# Minibinder edits against a bacterial DUF1697 domain

The binder covers a gap between two β-strands of the target, a bacterial DUF1697 domain-containing protein, along with the loops and helices around it. The structures and changes in binding described here are all computed, not measured.

Target: MKELREALEADGFAAVRTYIQSGNLVFDFPGPPETRIGELIEKNFGFSPWVLALSPEELRQAAAANPFRDDAGKTVHFFFLDREPETVNRDLAEELRAHSEQWALTGRVAYLRAPDGIGRSKLASKMDRVFPGTQITARNRNTVEKLLGMLPEETGPGGEPS

Starting binder, 82 residues: MLVLLMDFSRFNKDLEDLPPEEQRKIVKKKLRFLVKLYEEADEDERDDIGFLFQVLAERYRELGGDDLDEEIRAMLEYIENQ

Predicted structure:
Amino acid sequence: MKELREALEADGFAAVRTYIQSGNLVFDFPGPPETRIGELIEKNFGFSPWVLALSPEELRQAAAANPFRDDAGKTVHFFFLDREPETVNRDLAEELRAHSEQWALTGRVAYLRAPDGIGRSKLASKMDRVFPGTQITARNRNTVEKLLGMLPEETGPGGEPS
Amino acid sequence: MLVLLMDFSRFNKDLEDLPPEEQRKIVKKKLRFLVKLYEEADEDERDDIGFLFQVLAERYRELGGDDLDEEIRAMLEYIENQ
Repeated sequence: MKELREALEADGFAAVRTYIQSGNLVFDFPGPPETRIGELIEKNFGFSPWVLALSPEELRQAAAANPFRDDAGKTVHFFFLDREPETVNRDLAEELRAHSEQWALTGRVAYLRAPDGIGRSKLASKMDRVFPGTQITARNRNTVEKLLGMLPEETGPGGEPS
Repeated sequence: MLVLLMDFSRFNKDLEDLPPEEQRKIVKKKLRFLVKLYEEADEDERDDIGFLFQVLAERYRELGGDDLDEEIRAMLEYIENQ
């Protein structure tokens, strides 16, 4: 994945910061990046992953809306959807949910608290069925917090009246 | 500035129309790629990658796959024992 960062910088992506082994990028690019990133990944690795782009503000809002902030970071996962779901199969979610698990949906982010681990969670493994018609990707809370730390400070040049 | 999240476990809709044999080839290629990522990742990245790996391995079996190579099987066993 170091090769991908280098290819991105050569192709005009700026300020590229990567937590790249789990597939997370923070960068500046003057146009919509999804197509160009897909081309570079396919050229270098022979397949094109699904990609979801968020603004820094969207990532901050997702973290702020997390109702499970008191739990250990590996027990809480953010499920980022490509859109707000039109249908939520709540009956299926309850069928799949372990007694110890809790989940919530805010906008296009679902949050799962899984104290017994996500690897054994039926709800986590079938989350795409809870939100039919959406594409989903998951990150644990510690990963989200690391990505937040890669963002520039929120305050722009307007911090003081001039 | 953008934050981009890549998901190596998901299929695009177009790929779901492929014959199971072609889908298996793509899934196996993704599994090999994830082995490399896992080996270089930190603890939290490994948690995220490991979950994706398990989802893809299950998908491979659902597609009729029964012949994962030694590298992939070893990684799956390692992840399951974490």

The binder's first strand fills the gap, pairing with target G23, L25 and F27 on one side and W50, L52 and L54 on the other. Its second helix lies against target F45 and F47, and its third runs past Y19, K74, I118 and N140. Each mutant is made from, and compared with, the best design so far, called the parent.

## 1. D47Q

The predicted outcome of D47Q is a gain in binding. In the binder's third helix, D47 hydrogen-bonds to target H77 and N140. Glutamine keeps the N140 bond, trades the H77 bond for one to the K74 backbone, and rests against K74, H77 and I118. Its longer reach and ability to donate hydrogen bonds probably suit this site. The mutant becomes the parent.

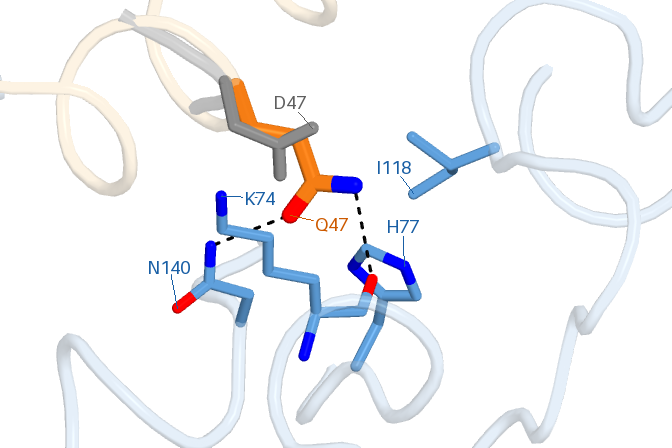
D47Q beside target K74, H77, I118 and N140, with the old side chain gray, the new one orange and target residues blue. Only one of the repeated predictions is pictured each time, with dashes for its possible hydrogen bonds; the discussion ignores those that don't recur across predictions.

## 2. D14K/K36R

D14K/K36R is expected to leave complex formation unaffected. These positions, in the binder's first and second helices, have no lasting contact with the target before or after. Neither edit is kept.

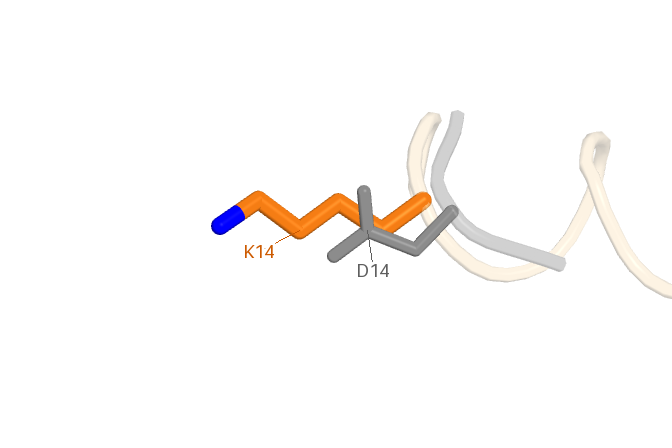
D14K, with no target residue near enough to show.

## 3. L4A

The L4A mutant is predicted to bind more strongly. On the binder's strand, leucine touches target L25, F27, I37, V51 and A53. Alanine keeps only the F27 contact and the backbone pairing with L25, while binder M6 now reaches I37. Fewer contacts do not obviously explain a gain, though a smaller side chain may let the strand settle more easily. L4A is carried forward.

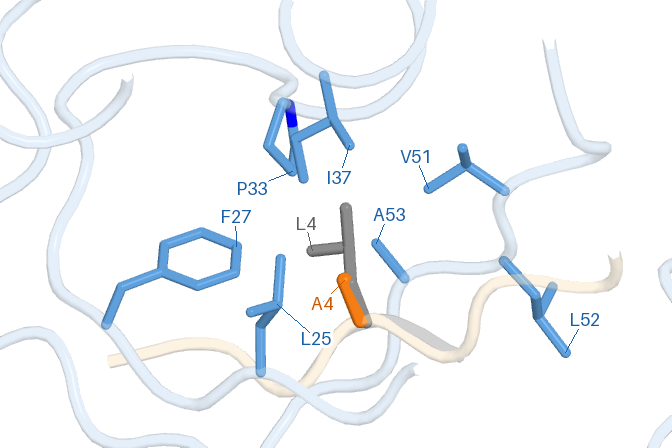
L4A among target L25, F27, I37, V51 and A53.

## 4. L2I/L52Q

L2I/L52Q is predicted to be a better binder than the parent. Isoleucine, a good strand former, keeps leucine's backbone pairing with target F27 and its contacts with F27 and P33. In the binder's third helix, L52 makes no sustained contact, whereas glutamine brushes the polar target residues S22, T137 and R139. Either edit could be responsible, and both enter the parent.

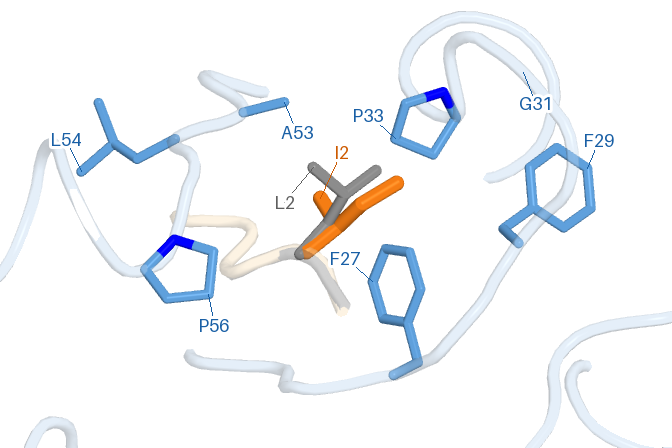
L2I near target F27, P33, A53 and L54.

## 5. K36R

Against the parent, the computed outcome for K36R alone is a wash. Neither lysine nor arginine engages the target from this spot in the second helix, and the charge stays the same. The parent keeps K36.

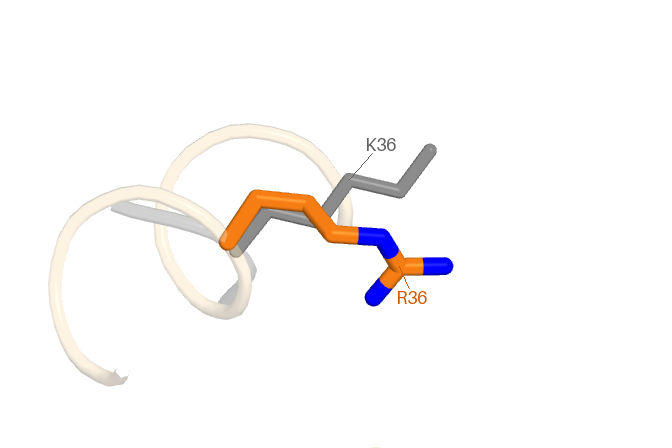
K36R, with no target residue within drawing range.

## 6. Q52N

In the Q52N mutant, the modelled interaction with the target is weakened. Asparagine has the same amide on a shorter chain and loses glutamine's light contacts with target S22, T137 and R139. Reach may matter here, as may glutamine's greater preference for helices. Q52 stays.

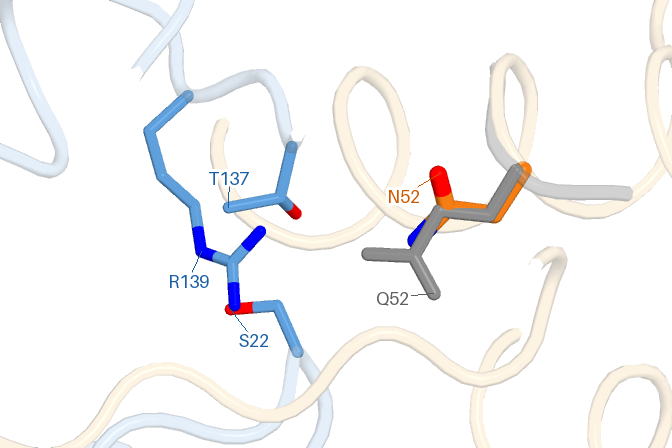
Q52N with target S22, T137 and R139.

## 7. I49F

The expected outcome of I49F is a loss of binding. From the third helix, isoleucine leans on target S22, and phenylalanine also reaches G23. Meanwhile, binder M6 loses target I37 and binder A41 loses target Q21, suggesting that the ring crowds this loop and shifts its neighbors. The edit is dropped.

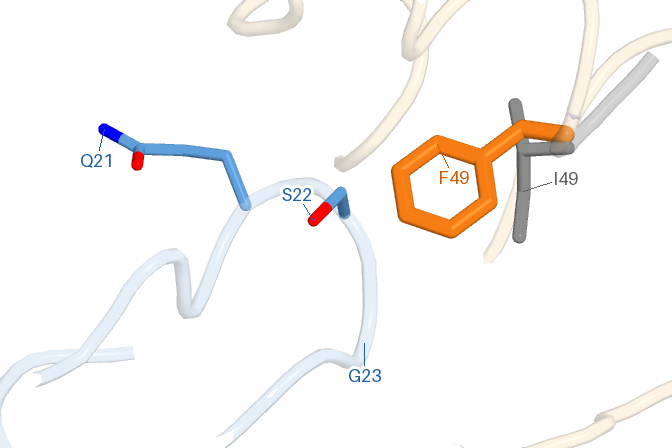
I49F against target Q21, S22 and G23.

## 8. N12L

As modelled, N12L makes no real difference to complex formation. In the loop after the binder's strand, both side chains only graze target S48, P49 and W50, apparently too lightly for a hydrophobic residue to help. N12 remains.

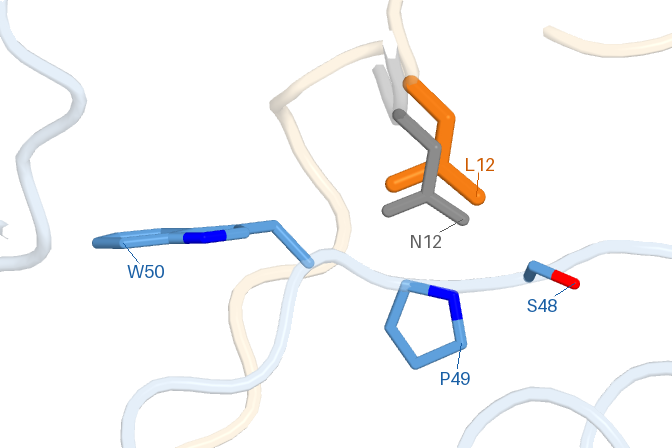
N12L beside target S48, P49 and W50.

## 9. L5Y/E45H

The L5Y/E45H mutant is expected to bind less strongly. On the strand, tyrosine keeps leucine's contacts with target F80 and T137 and adds N24, L54, R139 and L147. In the third helix, histidine still touches target Y19 and S22 and gains T143, but loses glutamate's contact with Q21, including a hydrogen bond to its backbone. Crowding by tyrosine, the missing bond, or both could be the cause. Neither edit is kept.

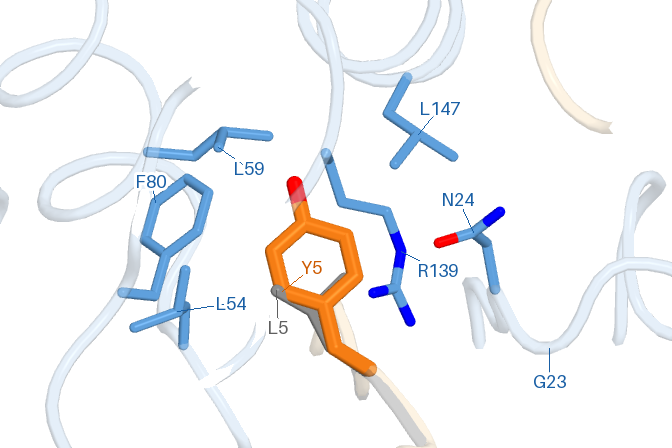
L5Y among target N24, L54, F80, R139 and L147.

## 10. N12V

N12V is predicted to be as good a binder as the parent. Valine skims target P49 and W50 and no longer reaches S48. As with leucine, this peripheral position seems tolerant, and the parent is unchanged.

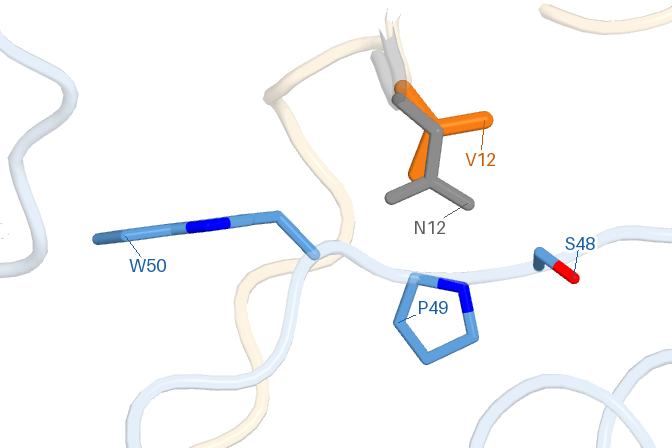
N12V near target S48, P49 and W50.

## 11. D7L

Relative to the parent, the computed outcome for D7L is a large loss. At the end of the binder's strand, aspartate pairs with the backbone of target W50 and hydrogen-bonds to T137. Leucine keeps the pairing and touches W50, V51, L52, Q135, I136 and T137, but cannot make the side-chain bond. Binder R10 also ends up near the like charges of target K126 and R129, and binder M6 loses target L25 and I37. Aspartate therefore seems to anchor the region in a way that extra hydrophobic contact cannot. D7 stays.

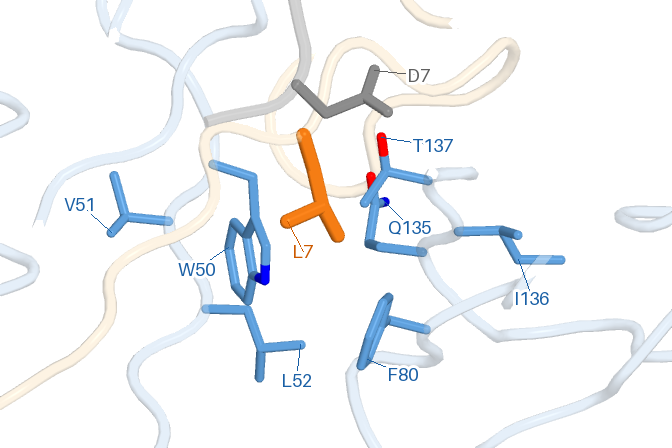
D7L among target W50, V51, L52, Q135, I136 and T137.

## 12. M6P

With M6P, the interaction is predicted to weaken. Methionine extends from the strand to target L25, I37 and I41, and its backbone pairs with G23. Proline still touches G23 and P49 and keeps a backbone bond to R139, but it is too short for the deeper contacts and, lacking an amide hydrogen, gives up the pairing. Both losses plausibly contribute, and M6 is retained.

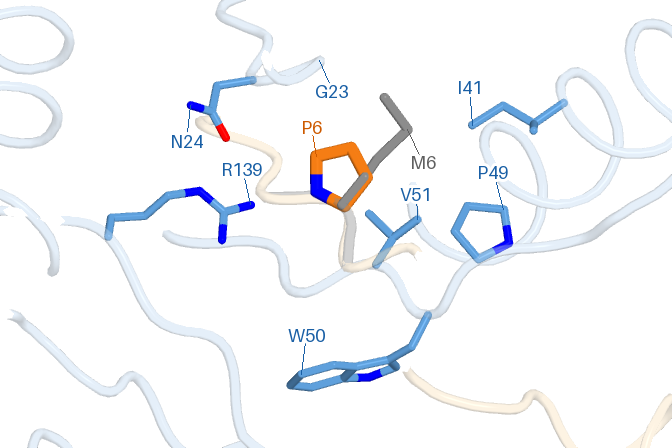
M6P near target G23, I41, P49 and R139.

## 13. F8Q

The modelled outcome of F8Q is no real change in binding. Just past the binder's strand, glutamine lies against target F47 and P49 as phenylalanine does, so an aromatic ring appears unnecessary. The parent keeps F8.

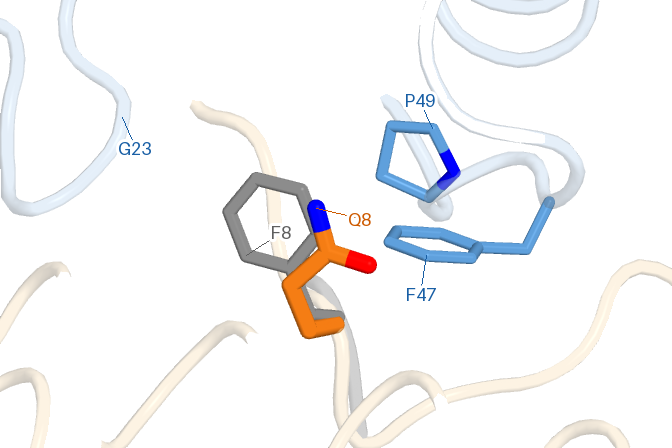
F8Q with target G23, F47 and P49.

## 14. K13M

K13M is expected to disfavor complex formation. Neither side chain holds a contact with the target from the binder's first helix. Elsewhere, binder F33 loses target M1 and binder E40 loses its hydrogen bond to target Q21, but the contacts offer no direct explanation. The edit is not adopted.

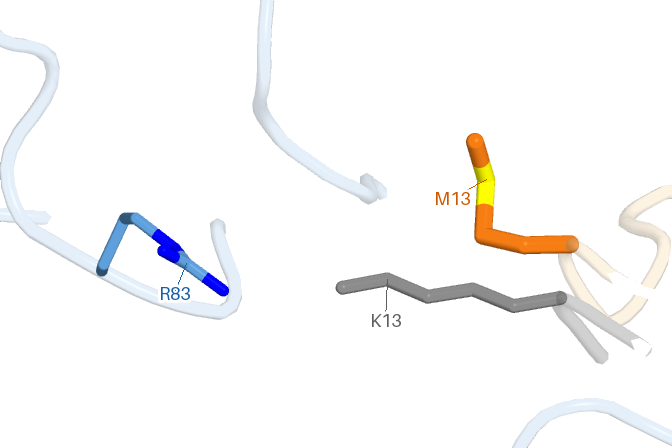
K13M, with target R83 nearby.

## 15. E43H/F51Q

The E43H/F51Q mutant is predicted to bind less tightly. Both edits lie in the third helix. Histidine gives up glutamate's salt bridge with target K74 and only brushes that residue. Phenylalanine nestles among target F79, I118, A124, S125 and A138, whereas glutamine keeps just I118 and adds a hydrogen bond to the A124 backbone. The lost charge pair and the emptier pocket cannot be weighed separately. Neither edit is kept.

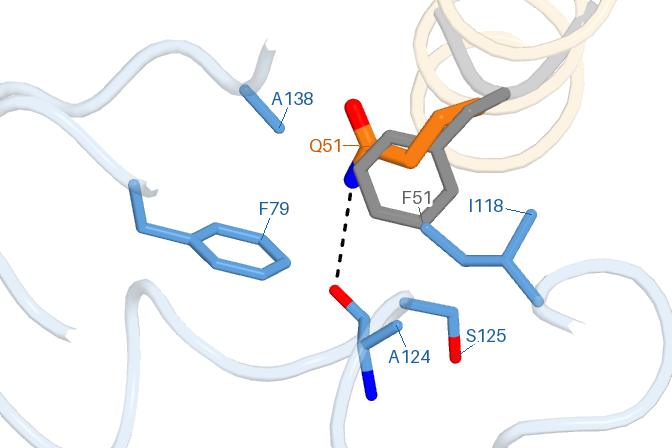
F51Q among target F79, I118, A124, S125 and A138.

## The best design

The best design, reached with mutant 4, carries L2I/L4A/D47Q/L52Q. It is predicted to bind far better than the start, with a confidently modelled interface.

Final binder: MIVALMDFSRFNKDLEDLPPEEQRKIVKKKLRFLVKLYEEADEDERQDIGFQFQVLAERYRELGGDDLDEEIRAMLEYIENQ

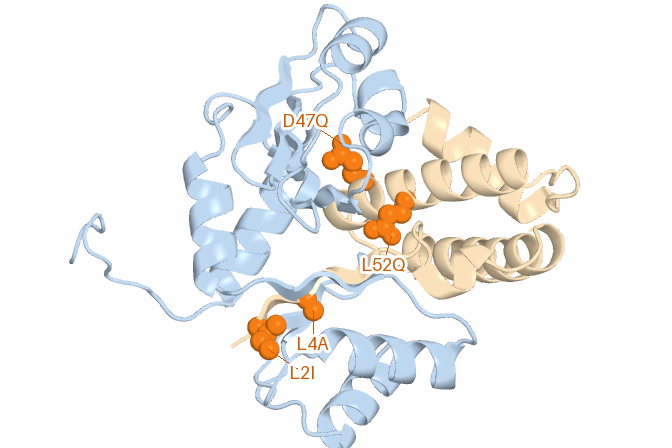
The final complex, with the target pale blue, the binder pale orange and the edited side chains as orange spheres.

## What the target wants

The predictions favor a binder strand, positions 2 to 7, that pairs with the target along both edges. They prefer alanine to leucine at 4, a long hydrophobic methionine reaching target I37 and I41 from 6, and above all aspartate over leucine at 7, bonded to target T137.

In the third helix, they favor glutamine at 47 between target K74 and N140, isoleucine over phenylalanine at 49, and glutamine over asparagine at 52. Keeping binder L5, E43, E45 and F51 is also favored, though these are changed only in pairs. Binder positions 8, 12, 14 and 36 tolerate the substitutions tried, while K13 is best left alone for unclear reasons.

The predictions argue against proline in the strand, extra bulk beside target S22 and G23, and trading a well-placed hydrogen bond for more hydrophobic contact.